The surface covered by this 70-residue minibinder, on a CLIC N-terminal domain-containing protein from Tunicata, consists of a β-strand, the loop leading into it and neighbouring helices, with aromatic residues in the middle and acidic ones around the rim. All structures and outcomes here are computed, and none has been checked by experiment.

Target sequence: MAESVVQGVSEMKLTDDVNEIHTVNENGETTEHFISLMIKAGSDRECVGCCPFSQRLFMILWLKGVVFQVTTVDKATVPKNISDISPGCNPPFLIFNGEVLNDIQKCEDFIEAELYPPRYPKLSCKHPNSNNIGSDIFAKFSALAKFKGNPNDPKRQGMVNKLNNELSKLNNYLNEPLDDEIDEGSDESEPQKSTRKFVDGNTMTMADCNLMPKLNMIRVAGREMLNYEIPCKFDGIHRYLNTADATDEFTQTCPDDGEIVWTYGGRKPRPKLVKH

Starting binder: DEEKERFIEEKTQVLLRQAKKKGIEGVTEEQARKVVEAYVNRNWDEVKEYMKEMGFVPSMPLLLGPWKKQ

Predicted complex (target, then binder):
């Protein structure tokens, strides 16, 4: 029989197309979760689409190290049982042990509450300022992206200035050593920049899952569609993006550049055609 | 090593169960194991290719959880 100090929960059956709980705790109970994430589909209705909120949750589940299924959806392919519960809602949709969630903050809170140490890493930030840094960046970028006037219009330059101001705040935060990076001696002789890899330290948190997708969209769509470059002087941001490009969690969840360009009004990516 | 083999065997069975749930016919344990071996080695292009060969099309692959780098 199950050798357990605490009597285990019996295995629950998977009964429909929505994942059900298989739970086993440390006392012999099943700990296998059944988690599904529905993300925005790309131009071919299969690949990862350009949605920073979809990528945000995709990265969080990847970092948690839980087994989960990813499905790409558009308005025509959202399952009826989800569209009946959340009519008119857009991906992402999180299905976690039978619960259907669409609100990003509720999704993050639920994931952090259900998948916790020591089995799963904590992804909430240690430093409170990391939770909100850069929170206005994407709104300022979106305003610039929607601008329809003359490229030389002072109104456009005002939007660029507002975006640059928000990026500057993030750049300064990325360069400023956090309190747990400061040691005696070396800081007194010369101001130093932070050596940390990510927003809250040397491990990724939910702050990175929020920011990396958005900064990448700015980098790609800004350059390709908007005649906008993240200023070279924001060396902290450029270092941060180079670090992101070296991670599986960001790169494997990322829409192709062509999908981003298409979302902002550019050329539709060519379908992948090679078959035998 | 023993821990690596245990992970591979466990996740191979997870992948087979998920294939069955999706109604994918004719999936062999060898096919599923090939996916998990690529996953352990972080060969993500191979994982995607092998998942597609197994019949996980047109969806993104099931993510099997991290393999320790230790």
């Amino acid at each position: 029989m199950a050798e357990s100090v605490v009597q285990g929960v019996s295995e629950m059956k998977l009964t429909d197309d929505v994942n059900e709980i298989h739970t086993v705790n440390e006392n012999g109970e099943t700990t296998e979760h059944f988690i599904s994430l529905m993300i925005k589909a790309g131009s071919d209705r299969e690949c990862v689409g350009c949605c920073p909120f979809s990528q945000r949750l995709f990265m969080i589940l990847w970092l948690k190290g839980v087994v989960f299924q990813v499905t790409t959806v558009d308005k025509a392919t959202v399952p009826k049982n989800i569209s009946d519960i959340s009519p008119g809602c857009n991906p992402p949709f999180l299905i976690f042990n039978g619960e259907v969630l669409n609100d990003i903050q509720k999704c993050e809170d639920f994931i952090e509450a259900e998948l916790y140490p020591p089995r799963y890493p904590k992804l909430s930030c240690k430093h409170p300022n990391s939770n909100n840094i850069g929170s206005d960046i994407f709104a300022k970028f979106s305003a610039l992206a929607k601008f329809k006037g003359n490229p030389n219009d002072p109104k456009r330059q005002g939007m660029v200035n507002k975006l640059n101001n928000e990026l500057s705040k993030l750049n300064n935060y990325l360069n400023e050593p956090l309190d747990d990076e400061i040691d005696e001696g070396s800081d007194e002789s010369e101001p130093q920049k932070s050596t940390r890899k990510f927003v809250d330290g040397n491990t990724m948190t939910m702050a990175d899952c929020n920011l990396m997708p958005k900064l990448n969209m700015i980098r790609v769509a800004g350059r390709e569609m908007l005649n906008y470059e993240i200023p070279c002087k924001f060396d902290g941001i450029h270092r941060y993006l180079n670090t992101a490009d070296a991670t599986d969690e960001f790169t494997q969840t990322c829409p192709d550049d062509g999908e981003i360009v298409w979302t902002y009004g550019g050329r539709k990516p060519r379908p992948k055609l090679v078959k035998h | 090593d023993e821990e690596k083999e245990r992970f591979i065997e466990e996740k191979t069975q997870v992948l087979l169960r998920q294939a069955k749930k999706k109604g994918i016919e004719g999936v062999t344990e060898e096919q599923a194991r090939k996916v998990v071996e690529a996953y352990v080695n972080r060969n993500w292009d191979e994982v995607k290719e092998y998942m597609k060969e197994m019949g996980f099309v047109p969806s993104m692959p099931l993510l099997l959880g991290p393999w320790k780098k230790q």

Initially, a short binder strand lies along target F68–V70, helix 1 reaches target V67 and E32, and binder R42 and W44 meet target D248. Mutations always refer to the binder. Each mutant is built on, and compared with, the best design so far, called the template.

V14S+P58A+M60L alters three contacts: V14 rests on target V67, P58 on target E46, and M60 on target V48, F58 and V70. The mutant is predicted to bind worse, with no reliable placement on the target. Smaller or reshaped side chains may weaken the packing, but their effects cannot be separated.

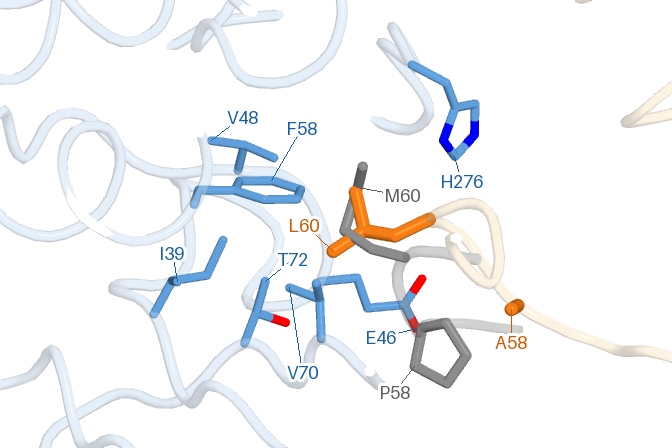
M60L and P58A near target E46, V48, F58 and V70, with old side chains gray, new ones orange and target residues blue. In every panel, a dashed line is a polar contact in that particular model; the description keeps to bonds found in a majority of the models.

P58E+P61F replaces the proline against target E46 and another that grazes target V70. Predicted binding is essentially unchanged, and the template stays. In a shifted pose, E58 sits against the like-charged E46, F61 only brushes the target strand, and binder L63 loses its backbone hydrogen bond to target F68. The contacts do not explain why this costs so little.

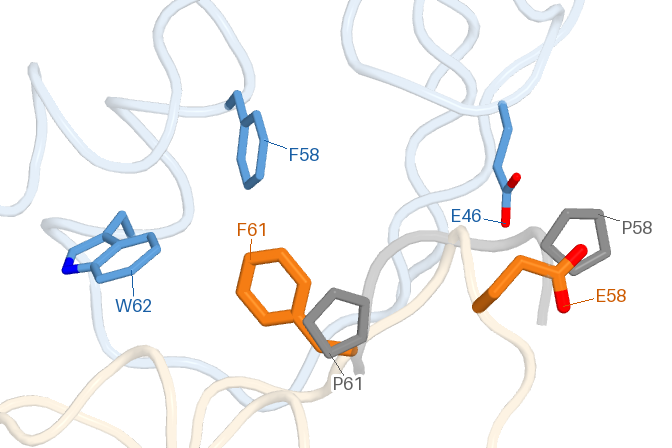
P58E and P61F with target E46, F58 and W62.

In V14R+M60L+L62R, the residues replaced are V14 on target V67, M60 in its nonpolar patch, and L62, which lies across target V67, F68 and Q69. This combination is predicted to diminish binding and yields no dependable pose. Two arginines on largely hydrophobic surface are a plausible cause, though M60L may contribute.

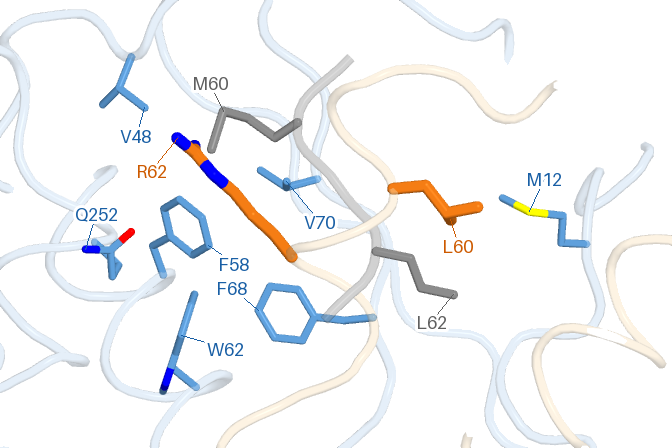
L62R and M60L with target V48, F58, F68 and V70.

R42K+L64K changes the arginine paired with target D248 and a leucine at the edge of target V67. It scores below the template, and its position on the target is uncertain. Lysine keeps the charge at 42 but may not reproduce arginine's forked hydrogen bonding, while K64 brings charge near a nonpolar residue.

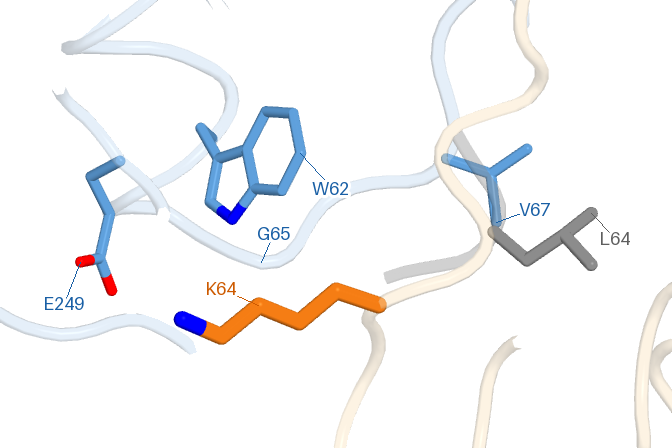
L64K laid onto the template's pose, near target W62, G65 and V67.

L63E+L64K+P66S centres on L63, which contacts target W62 and F68 and pairs with the F68 backbone; L64 skims target V67, and P66 rests on target G65. The set is predicted to be harmful. No convincing complex emerges, perhaps because a carboxylate is costly to bury among aromatic rings.

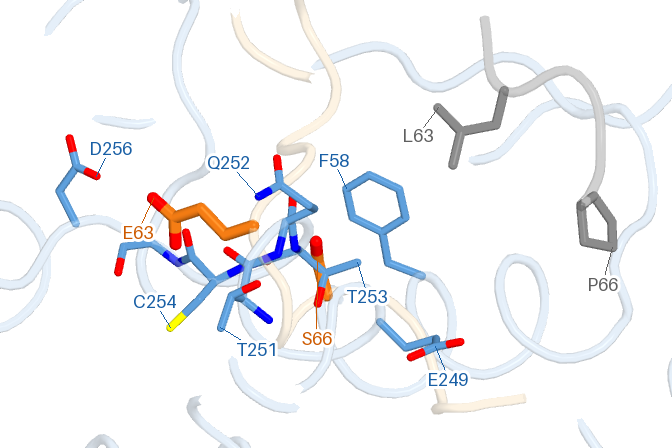
L63E and P66S laid onto the template's pose, with target F58, E249 and Q252.

V14K+Q18A modifies helix 1, where V14 meets target V67 and Q18 lightly touches target F34. The pair is predicted to bind worse and finds no settled pose. As with serine and arginine, a polar residue at 14 may be a poor partner for valine, although none of these is tested alone.

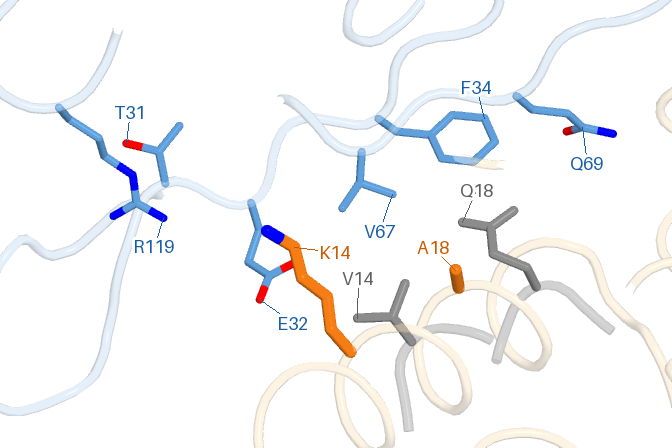
V14K and Q18A with target E32, F34, V67 and Q69.

P58A+L62R+P66L removes the prolines on target E46 and G65, along with the leucine spanning target V67–Q69. The changes are predicted to diminish binding, again without a credible pose. Lost rigidity on both sides of the binder strand, or the charge at 62, could be responsible.

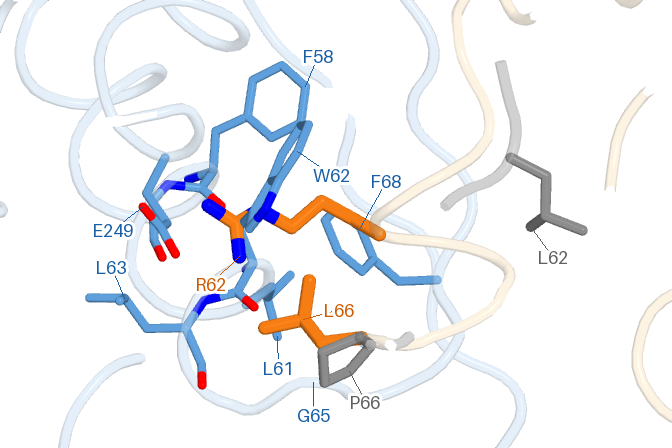
L62R and P66L laid onto the template's pose, with target W62, G65 and F68.

P61M+L63Y targets the binder strand, where P61 only grazes target V70 and L63 contacts target W62 and F68. The mutant is predicted to bind far better and becomes the template. M61 forms a backbone hydrogen bond with target V70, while Y63 keeps the bond to F68 and spreads over target F58, W62, F68 and V70. The pose shifts: binder S59 pairs with the target T72 backbone, K22 hydrogen-bonds to target Q69, and M60 leaves its patch. Removing proline frees a backbone NH, which probably extends the strand pairing, and tyrosine appears to fill space that M60 vacates. Neither mutation can be credited alone.

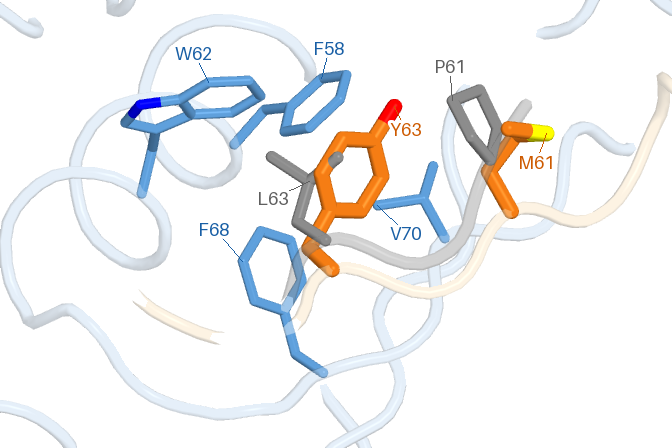
L63Y and P61M with target F58, W62, F68 and V70.

Y63F+L64Q takes the hydroxyl off the ring in that aromatic pocket and replaces a leucine just reaching target V66 and V67. It scores far below the template. The binder moves, leaving F63 on target V67 alone and breaking the backbone bonds to target F68 and T72; Q64 bonds to the target G65 backbone instead. The strand seems to slip out of register. Since leucine at 63 also occupied the pocket, the missing hydroxyl need not be the cause.

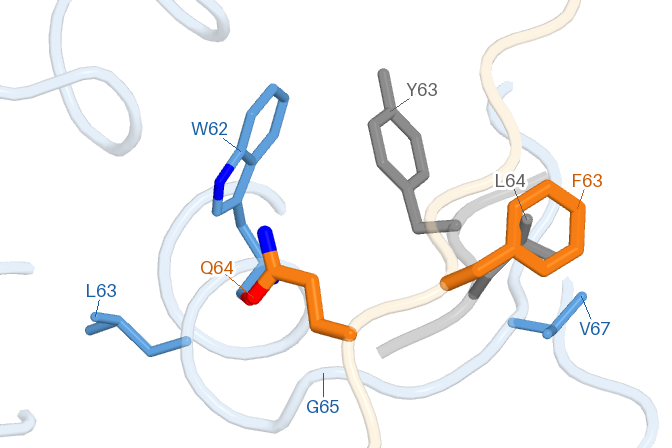
Y63F and L64Q near target W62, G65 and V67, with the old binder laid onto the new pose.

K21R+L62I+G65P involves K21, salt-bridged to target E20; L62, now on target V67; and a binder glycine loosely adjoining target G65 and V66. Together they are predicted to boost binding, and all three are carried forward. With the pose adjusted, R21 keeps the bridge, lies against E20 and makes a backbone hydrogen bond with target K13. I62 rests on target Q69, P65 covers target G65–V67, and binder K22 gains a salt bridge to target D17. Isoleucine's preference for strands and proline's rigidity may both steady the interface.

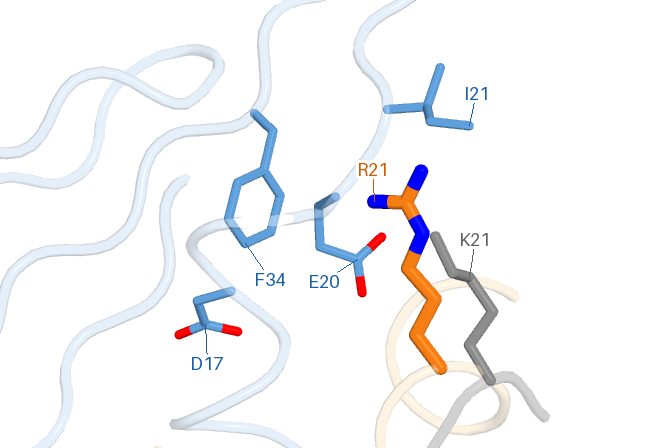
K21R with target D17, E20 and F34.

F7Y+K11Q changes two helix 1 residues that have no persistent contact with the target. The pair is predicted to be helpful and enters the template. Y7 remains off the interface, Q11 only brushes target V67, and binder K22 adds a backbone hydrogen bond with target K13. These small differences do not clearly account for the gain.

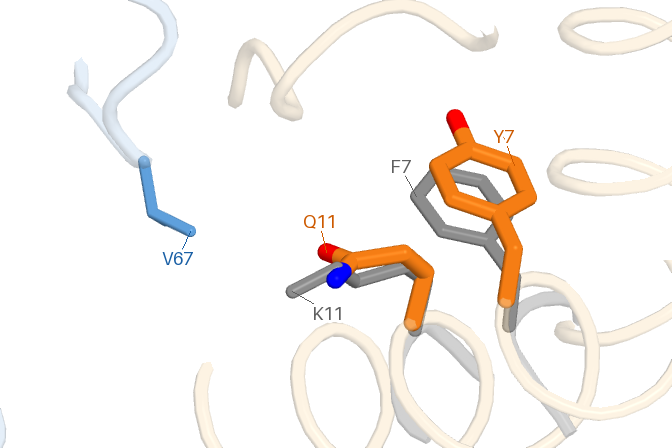
K11Q and F7Y with target V67.

P65Q+P66E exchanges the proline covering target G65–V67 and its neighbour, which lightly touches target W62 and G65. The mutant is predicted to bind much worse and cannot be placed reliably. Flexible polar residues probably sacrifice both the loop's shape and its nonpolar contact.

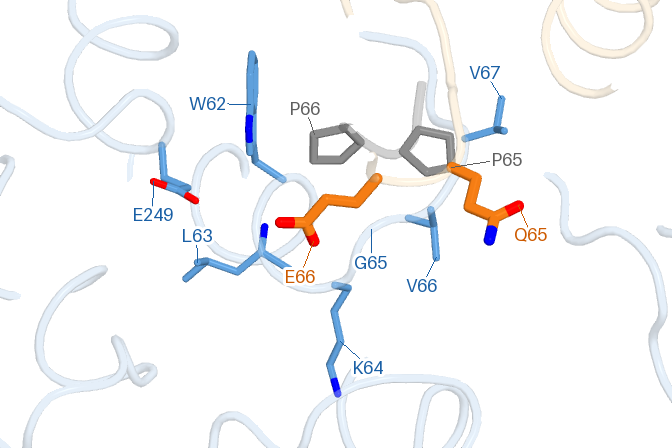
P65Q and P66E laid onto the template's pose, with target W62 and G65–V67.

K22H+Y63H replaces the lysine that engages target K13, D17 and Q69, and the tyrosine in the aromatic pocket. This is predicted to be very harmful. H22 retains only the hydrogen bond to Q69, and binder R21 loses its bridge to target E20. H63 holds target W62 and F68, including the backbone bond, but no longer reaches F58 or V70. Histidine is probably too short and too weakly charged at 22, and too small and polar at 63.

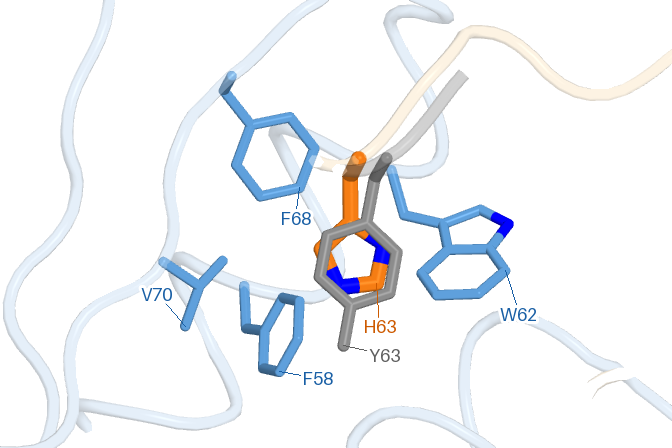
Y63H with target F58, W62, F68 and V70.

V14I+I24L+K69R makes conservative swaps at V14, on target V67; I24, at the fringe of target K13; and K69, which has no lasting contact. They are predicted to be harmless but bring no gain, so the template is unchanged. I14 still rests on V67, R69 skims target L63, and both L24 and binder K22 lose contact with K13. Position 14 apparently tolerates another branched hydrophobic residue.

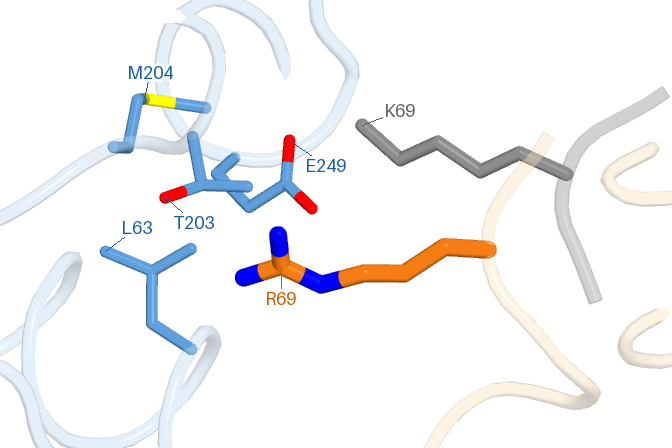
K69R with target L63, T203, M204 and E249.

Q18E+R42A+E49N affects Q18, now against target V67; R42, paired with target D248; and E49, which barely reaches target K275. The mutant scores far below the template and has no well-defined pose. Alanine cannot form the salt bridge, and glutamate puts charge beside a valine, so either could explain the loss.

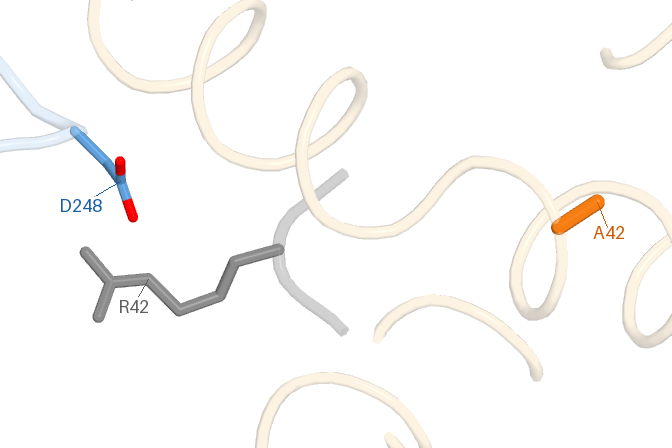
R42A laid onto the template's pose, with target D248.

Q11V+R21S+W44K changes Q11, at the margin of target V67; R21, on target E20 and F34; and W44, which contacts target W62, D248 and Q252 and hydrogen-bonds to D248. The combination is predicted to diminish binding greatly. V11 and K44 make no stable contacts, S21 keeps only F34, and the shifted binder loses the bridge from R42 to target D248. New hydrogen bonds to target H33 and S36 do not compensate, suggesting that the indole and the salt bridges help anchor the pose.

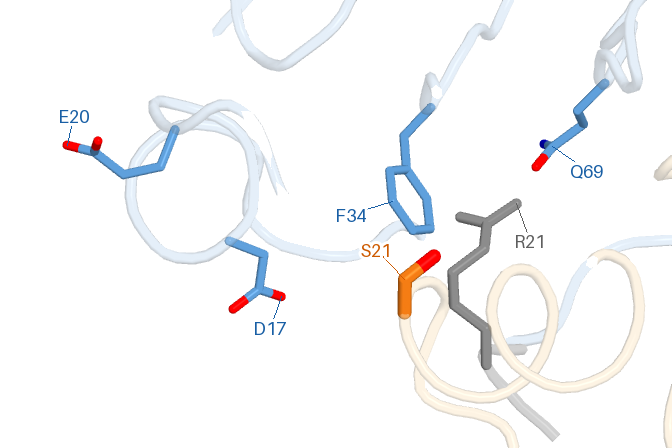
R21S with target D17, E20, F34 and Q69.

The best design overall carries F7Y+K11Q+K21R+P61M+L62I+L63Y+G65P. It is predicted to bind far better than the starting binder, with a confidently modelled interface.

Final binder: DEEKERYIEEQTQVLLRQAKRKGIEGVTEEQARKVVEAYVNRNWDEVKEYMKEMGFVPSMMIYLPPWKKQ

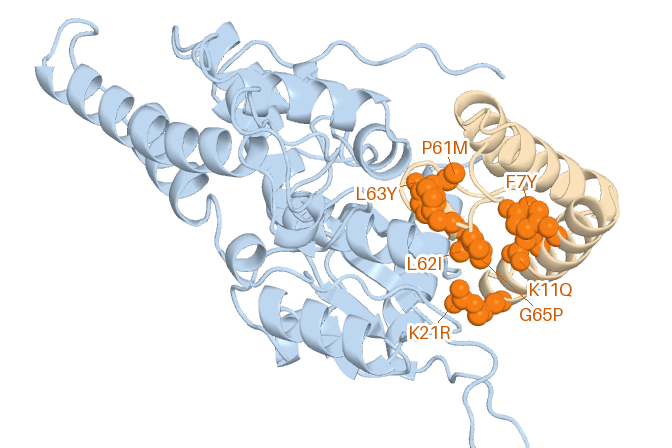
The final complex, with the target pale blue, the binder pale orange and side chains that differ from the start as orange spheres.

For this target, the predictions favor a binder strand whose positions 59, 61 and 63 pair with the backbone of target T72, V70 and F68, with no proline at 61 and a tyrosine at 63 reaching target F58 and W62. They favor nonpolar residues at binder 14, 62 and 64 around target V67 and Q69, followed by prolines at 65 and 66. At the acidic rim, long basic side chains suit binder 17, 21, 22 and 42, opposite target E32, E20, D17 and D248, and tryptophan at 44 covers target W62 and Q252. The changes to avoid are charge on the hydrophobic centre, histidine or glutamate at 63, loss of the loop prolines, and shortening of the salt-bridging residues. Because every mutant combines mutations, these preferences are inferences from groups of changes.